Side-chain changes in a nanobody against the ATP synthase epsilon chain

The target is the ATP synthase epsilon chain from Desulfurella.

Target sequence: MEKINCTIVTPEKLIVSKEVDQVIAPGIVGEFGVLPNHVPFISILDVGVVKLFYDNLQDKYVVAGGYLEFDNNVANILCDEVFTKDNVTKEEANKALSELESKLNEEKPNTSEYENINKDLLKYKYILNVLFEGEK

Starting nanobody, numbered sequentially along its chain: QWQLVESGGGLVQAGGSLRLSCTASGFTFSRHLMGWYRQTAGNEREWVAFILALGVTFYADSVKGRFTISRDNAKNTVYLQMNSLKPEDTAVYYCATIDRSGPLEFSWGQGTPVTVSS

Modelled complex:
Amino acid sequence: MEKINCTIVTPEKLIVSKEVDQVIAPGIVGEFGVLPNHVPFISILDVGVVKLFYDNLQDKYVVAGGYLEFDNNVANILCDEVFTKDNVTKEEANKALSELESKLNEEKPNTSEYENINKDLLKYKYILNVLFEGEK
Amino acid sequence: QWQLVESGGGLVQAGGSLRLSCTASGFTFSRHLMGWYRQTAGNEREWVAFILALGVTFYADSVKGRFTISRDNAKNTVYLQMNSLKPEDTAVYYCATIDRSGPLEFSWGQGTPVTVSS
Repeated sequence: MEKINCTIVTPEKLIVSKEVDQVIAPGIVGEFGVLPNHVPFISILDVGVVKLFYDNLQDKYVVAGGYLEFDNNVANILCDEVFTKDNVTKEEANKALSELESKLNEEKPNTSEYENINKDLLKYKYILNVLFEGEK
Repeated sequence: QWQLVESGGGLVQAGGSLRLSCTASGFTFSRHLMGWYRQTAGNEREWVAFILALGVTFYADSVKGRFTISRDNAKNTVYLQMNSLKPEDTAVYYCATIDRSGPLEFSWGQGTPVTVSS
């Protein structure tokens, strides 16, 4: 069965390059999936989780905005930030979440700062729930 | 075997222009994202630009509006057009891509030096 050659990269480094059976990504209008031989496309990614499925396993990456391009069974994912268990701790994420919740309570809704804080909150909620608390 | 060869560097006066080229071999160029990085002595490499396989481009804030990355898949070549050059742009410029068979690191050329004199 054909595979997708999937690469996740930030401006600073390569996060992963792997052959996979499926990519799940957090699109701006909702989560979407890509299988081998999908038509070419580009999608803007929101804050959320990229999932790579291969050999009855899955890997999860928390992403904070980015782009996915797909063509000829190659998926290239460029993100501003990507988090794994190797580059963030549960303690750091909990501290950041607590600080952001305090800052959010001081901002008025419908401002750019409120929305930016809320996006950062979602990022750390995904980090905690997917990388640290969602595993059993 | 993957190879990336940069060219086009040199000495230019501030306000001038240069066009860098990077020719790739040993992989399917049209399916790979390509990038440019630069490095000054004693510092880590700094990201400059990416171009995705389908042509979407991204730039560091320090070069937006002055630099343009492009690709010619028929020639297996990526370009960096550098306009309105400043002395701060003096660096060795490296072409980059992702080695699909190697470790989680970028693959680099040997670099092409650019000097911008005031």

All structures and binding outcomes described here are computed predictions, and none comes from an experiment.

(1) A53K changes a CDR2 alanine whose backbone forms a hydrogen bond with target E69. The change is predicted to be strongly deleterious, and the starting sequence remains the working design. The variant cannot be placed reliably on the target. Although lysine might seem a natural partner for glutamate, its long side chain may not fit where the backbone approaches so closely.

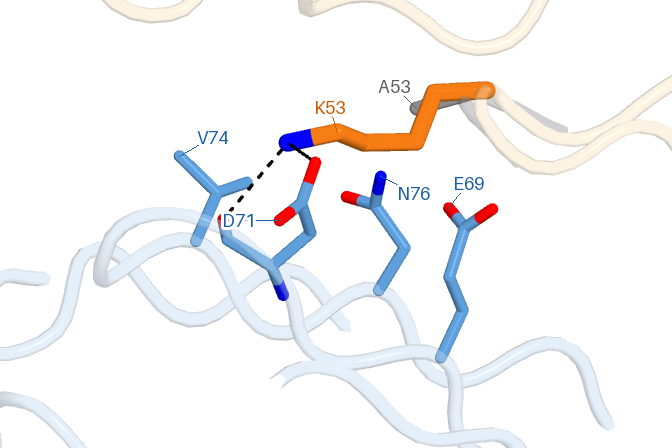
A53K beside target E69, D71, V74 and N76, with the old side chain in gray, the new one in orange and target residues in blue. In every panel, a dashed line is a polar contact in that particular model; the text follows the consensus of the predictions, so the two can differ.

(2) The next CDR2 residue, L54, lies against target I42 and E69 and also bonds to E69 through its backbone. The L54Y variant is expected to be a weaker binder and is set aside. Its position on the target is uncertain, so the cause can only be inferred: a large, rigid ring may be hard to accommodate beside that backbone bond.

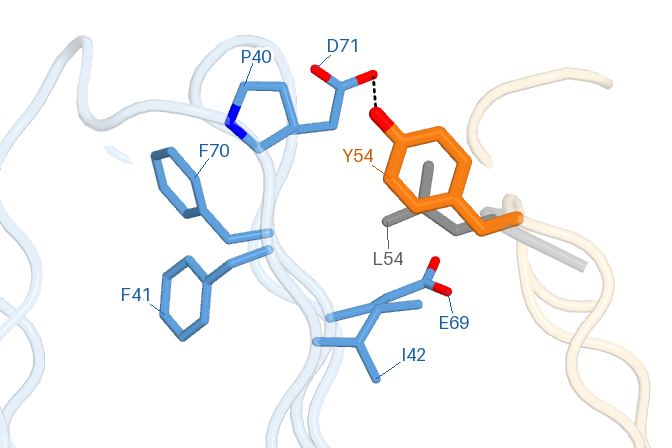
L54Y with target F41, I42, E69, F70 and D71.

(3) R31L replaces a CDR1 arginine that touches target N72. This change is predicted to be beneficial and enters the working design. Leucine keeps the N72 contact, adds target V74 and forms a backbone hydrogen bond with target N76. A compact nonpolar side chain probably suits the valine better and may let the loop settle within bonding distance.

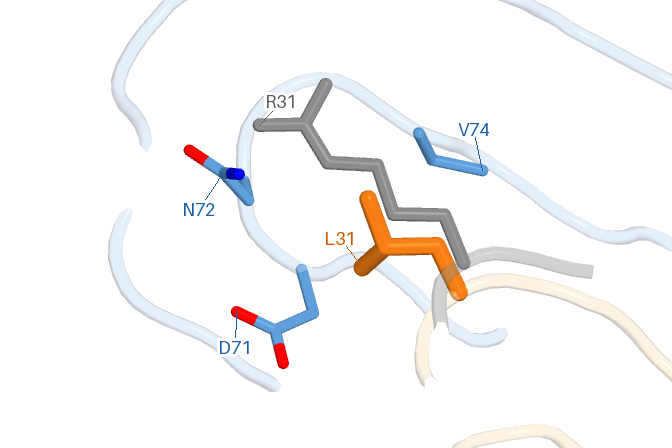
R31L with target D71, N72 and V74.

(4) In CDR2, F58V shortens a side chain that rests on target Y67 and L78. The variant is expected to be a stronger binder, and V58 is carried forward with L31. Valine reaches both of the same partners, while binder L52 gains contact with Y67. Removing the ring may relieve crowding and let CDR2 fit more closely around the tyrosine.

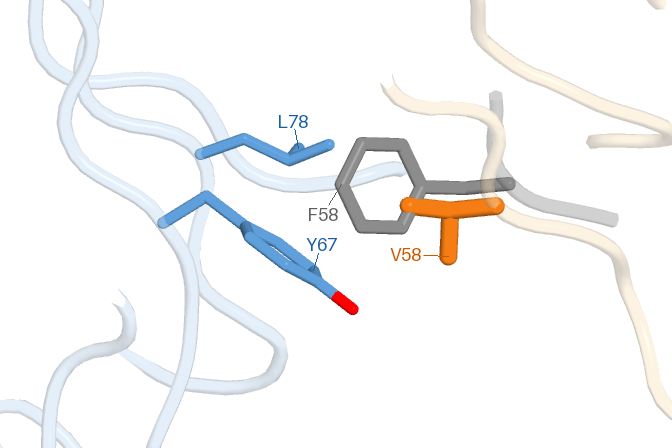
F58V with target Y67 and L78.

(5) F106N puts a small amide in place of a CDR3 ring that contacts target V9 and K13. A much weaker binder is expected, so F106 stays. Asparagine finds no lasting partner, and other contacts disappear: binder L31 with target N72, binder L104 with target L14, and the hydrogen bond from binder R100 to target N76. Such scattered losses suggest that the ring helps seat more than its own position.

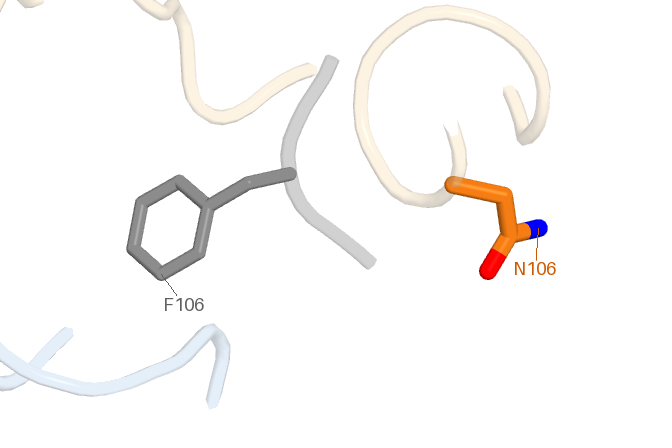
F106N, with the old binder laid onto the new pose and no target residue near enough to draw.

(6) V58Y introduces a phenol ring where the CDR2 valine meets target Y67 and L78. The change is predicted to be deleterious and is not kept. Tyrosine retains L78 and forms a hydrogen bond with target D80, but gives up Y67. The new polar bond apparently does not repay the loss of valine's fit.

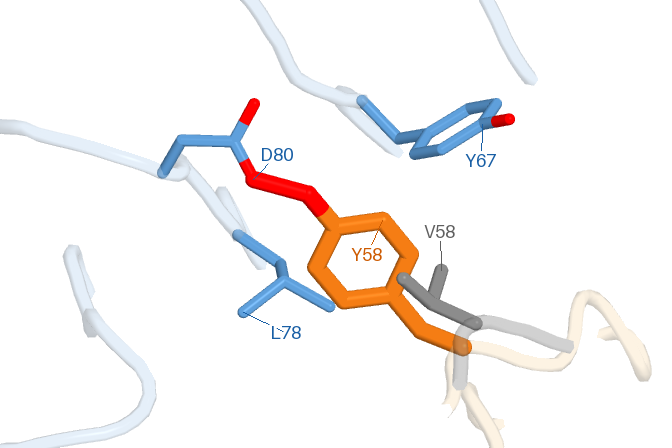
V58Y with target Y67, L78 and D80.

(7) L52K places a charge in CDR2, where leucine contacts target Y67, E69 and L78. The variant is expected to bind much more weakly, and the working design keeps L52. No dependable bound arrangement emerges. A likely explanation is that lysine must shed water to lie beside Y67 and L78, a cost that the nearby glutamate does not offset.

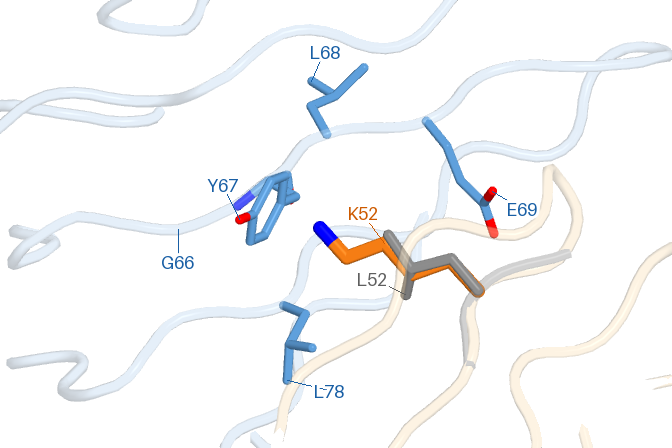
L52K laid onto the earlier design's pose, with target G66, Y67, L68, E69 and L78.

(8) L33Y enlarges a CDR1 residue that touches target L78. It is predicted to be strongly deleterious, and leucine is retained. The tyrosine leaves L78 for target T7, V9 and N76, while V9 loses contact with binder I98 and gains binder F50. The ring may intrude on a surface that CDR3 already covers, disturbing the fit despite its own new contacts.

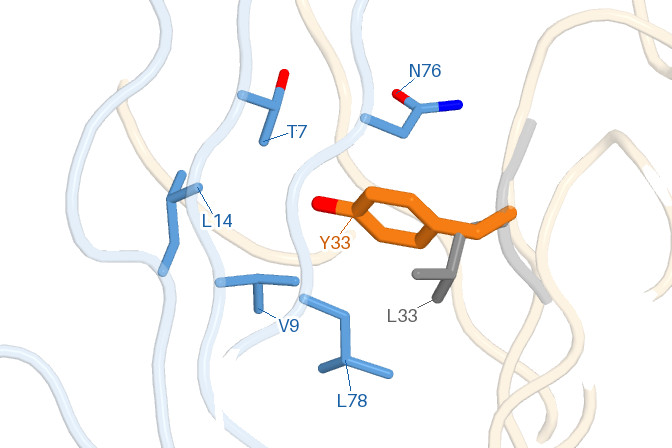
L33Y with target T7, V9, L14, N76 and L78.

(9) V58W brings the largest side chain to the CDR2 position that contacts target Y67 and L78. The result is expected to be a weaker binder, so valine stays. Tryptophan spreads across target G66, Y67, L78, C79 and D80, but binder L52 loses Y67. Phenylalanine, tyrosine and tryptophan all rank below valine, which suggests that a compact fit matters more here than reach.

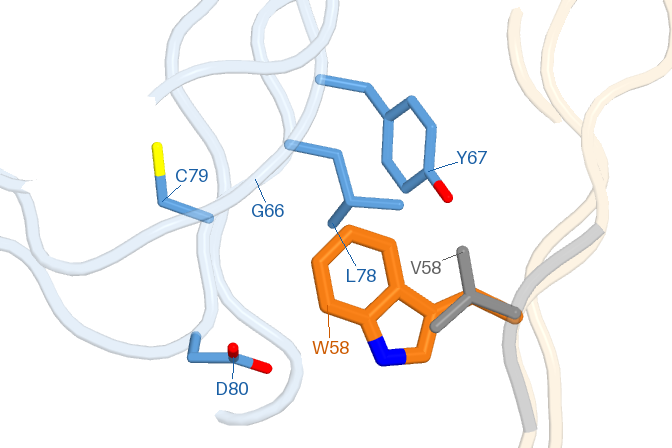
V58W with target G66, Y67, L78, C79 and D80.

(10) V56L lengthens a CDR2 side chain lying against target I42 and Y67. The change is predicted to be neutral, and the working design keeps V56. Leucine has the same partners as valine. Nearby, binder L54 gains target F41 while binder L52 loses target Y67, an exchange that may roughly balance.

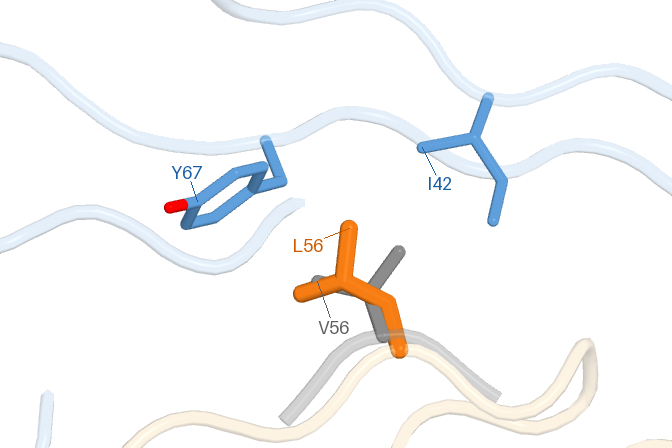
V56L with target I42 and Y67.

(11) L52T substitutes a short polar residue for the CDR2 leucine that spans target Y67, E69 and L78. This variant is expected to be a much weaker binder and is dropped. Threonine touches E69 and forms a hydrogen bond with it, and binder F50 picks up target T10, but position 52 no longer reaches Y67 or L78. Together with L52K, this points to nonpolar coverage of those residues as leucine's main contribution.

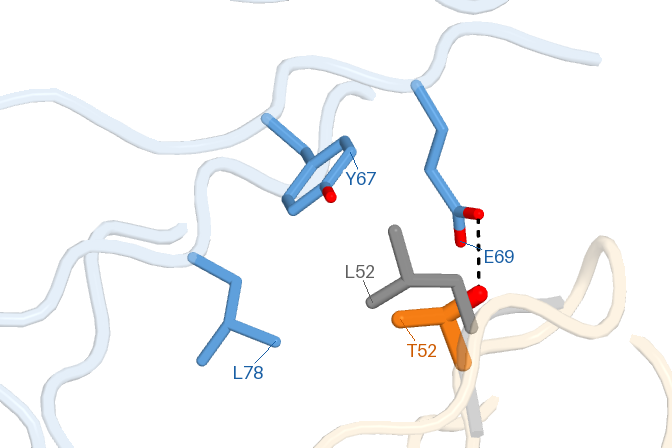
L52T with target Y67, E69 and L78.

(12) E105W alters a CDR3 glutamate that only grazes target L14. The predicted effect is strongly deleterious, and E105 remains. Tryptophan lies across target L14, V16 and S17, and binder R100 now meets target S17 and K18 but loses its bond to N76. In CDR2, both L52 and V58 part from target Y67. The new patch may draw the nanobody away from more valuable contacts.

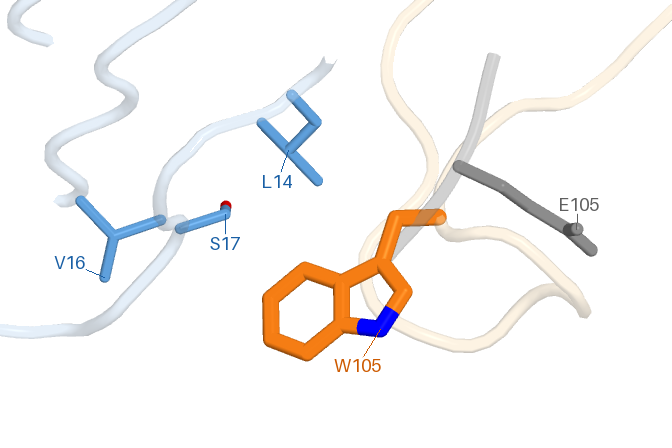
E105W with target L14, V16 and S17.

(13) L54S trims a CDR2 leucine that, in the working design, touches target I42, E69 and D71 and makes a backbone hydrogen bond to E69. Binding is expected to be about the same, and the change is not adopted. Serine preserves the backbone bond and adds a side-chain bond to E69, which may compensate for the lost packing. Compared with L54Y, this suggests that the position accepts a small polar group more readily than a bulky ring.

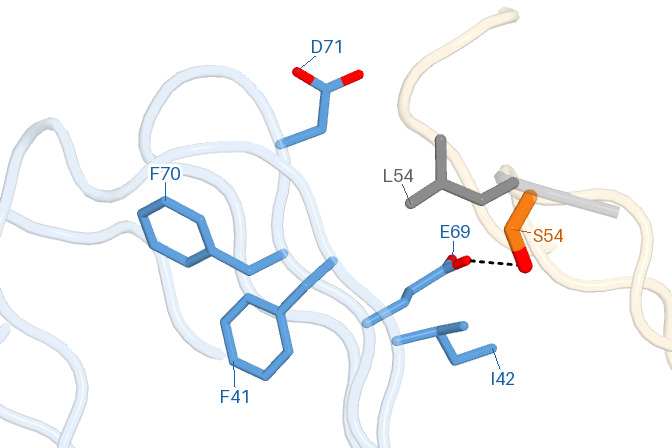
L54S with target F41, I42, E69, F70 and D71.

(14) R100K exchanges one positive residue for another in CDR3, where arginine forms a hydrogen bond with target N76. The exchange is predicted to be neutral, leaving R100 in place. Lysine keeps the N76 bond and also touches and bonds to target N5. Either long hydrogen-bond donor seems adequate, and the added contact brings no evident advantage.

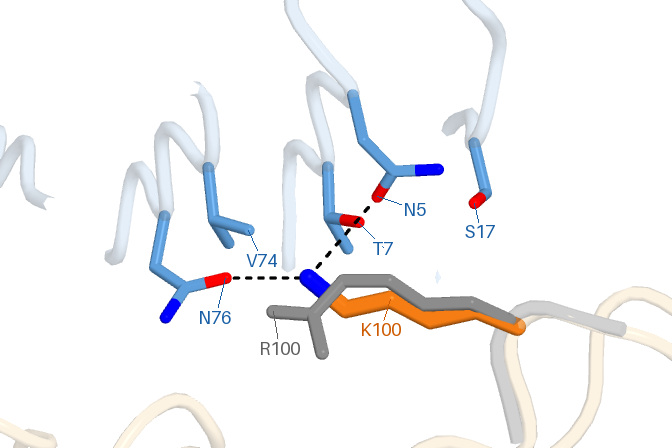
R100K with target N5, T7, S17, V74 and N76.

(15) F106E puts an acid where the CDR3 phenylalanine rests on target V9 and K13. It is predicted to be strongly deleterious and is not carried forward. Despite the positive charge of K13, glutamate makes no persistent contact with the target. Binder I98 also loses target L14, binder L104 loses target V16, and binder R100 loses its bond to target N76. As with asparagine, removing the nonpolar ring appears to loosen CDR3.

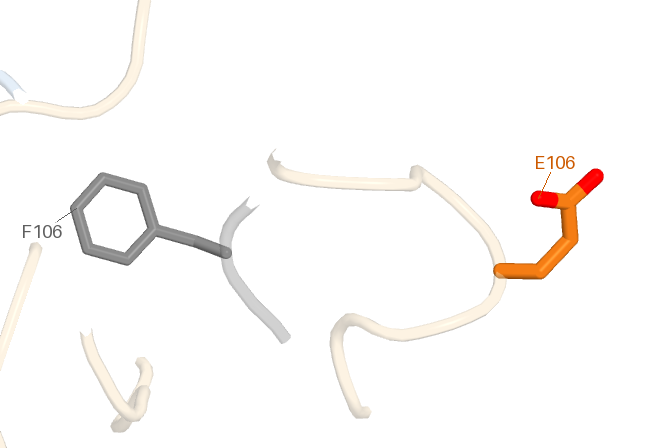
F106E, with the old binder superimposed on the new pose and no target residue within drawing range.

(16) F106I keeps the same CDR3 position nonpolar while removing the ring that contacts target V9 and K13. The variant is expected to be a much weaker binder, and phenylalanine is kept. Isoleucine still touches K13 but misses V9. Hydrophobic character alone therefore seems insufficient, and the ring's length and flat shape are probably needed to span both residues.

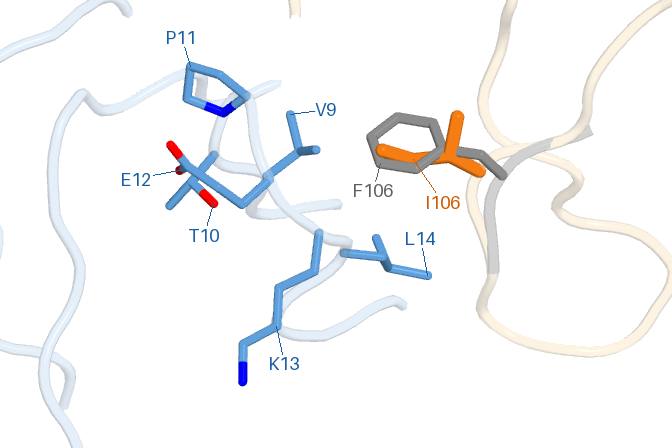
F106I with target V9, T10, P11, E12, K13 and L14.

(17) I98P replaces a CDR3 isoleucine that contacts target T7, V9 and L14. The change is predicted to be beneficial and joins the working design. Proline keeps V9 and L14 but releases T7, and binder F50 gains target T10. These contacts do not clearly explain the gain, though proline's restricted backbone may help hold CDR3 in its bound shape.

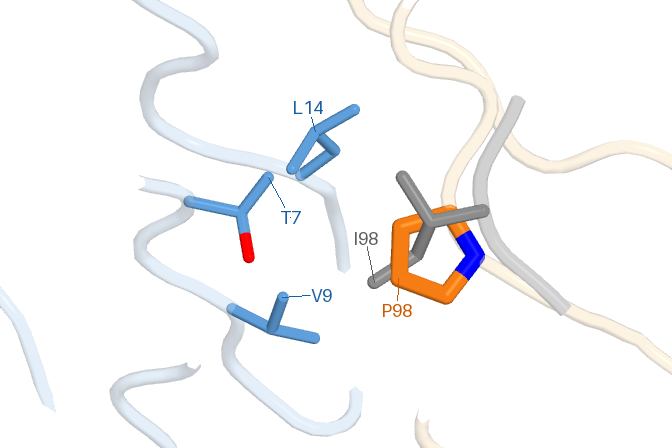
I98P with target T7, V9 and L14.

The highest-ranked design is R31L+F58V+I98P. It is expected to be a much stronger binder than the starting nanobody, and its interface is modelled with confidence.

Final sequence: QWQLVESGGGLVQAGGSLRLSCTASGFTFSLHLMGWYRQTAGNEREWVAFILALGVTVYADSVKGRFTISRDNAKNTVYLQMNSLKPEDTAVYYCATPDRSGPLEFSWGQGTPVTVSS

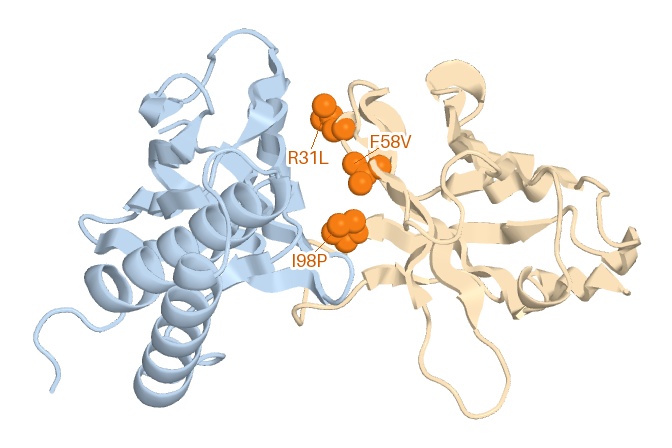
The whole final complex, with the target in pale blue, the binder in pale orange and the side chains of R31L+F58V+I98P as orange spheres.

The predictions favor a binder that covers this target's strands with closely fitting, mostly nonpolar side chains. Around target I42, Y67, E69 and L78, CDR2 does best with leucine at 52, a small residue at 53 and valine rather than an aromatic at 58, while the backbone at 53 and 54 bonds to E69. Binder position 54 accepts leucine or serine, and 56 accepts valine or leucine. In CDR1, leucine is favored at both 31, beside target N72 and V74, and 33.

Along the target's V9 to S17 stretch, the predictions favor proline at binder position 98 and phenylalanine at 106, with arginine or lysine at 100 bonding to target N76. Binder Y37, W47 and F50 surround target P11, and binder L104 lies along target L14 to S17, although no variant tests these positions.

The changes to avoid, by these predictions, are lysine at binder position 52 or 53, a short polar residue at 52, loss of the ring at 106, and large aromatics at 33, 54, 58 or 105. A new hydrogen bond or a broader footprint tends not to help when it costs the fit already present.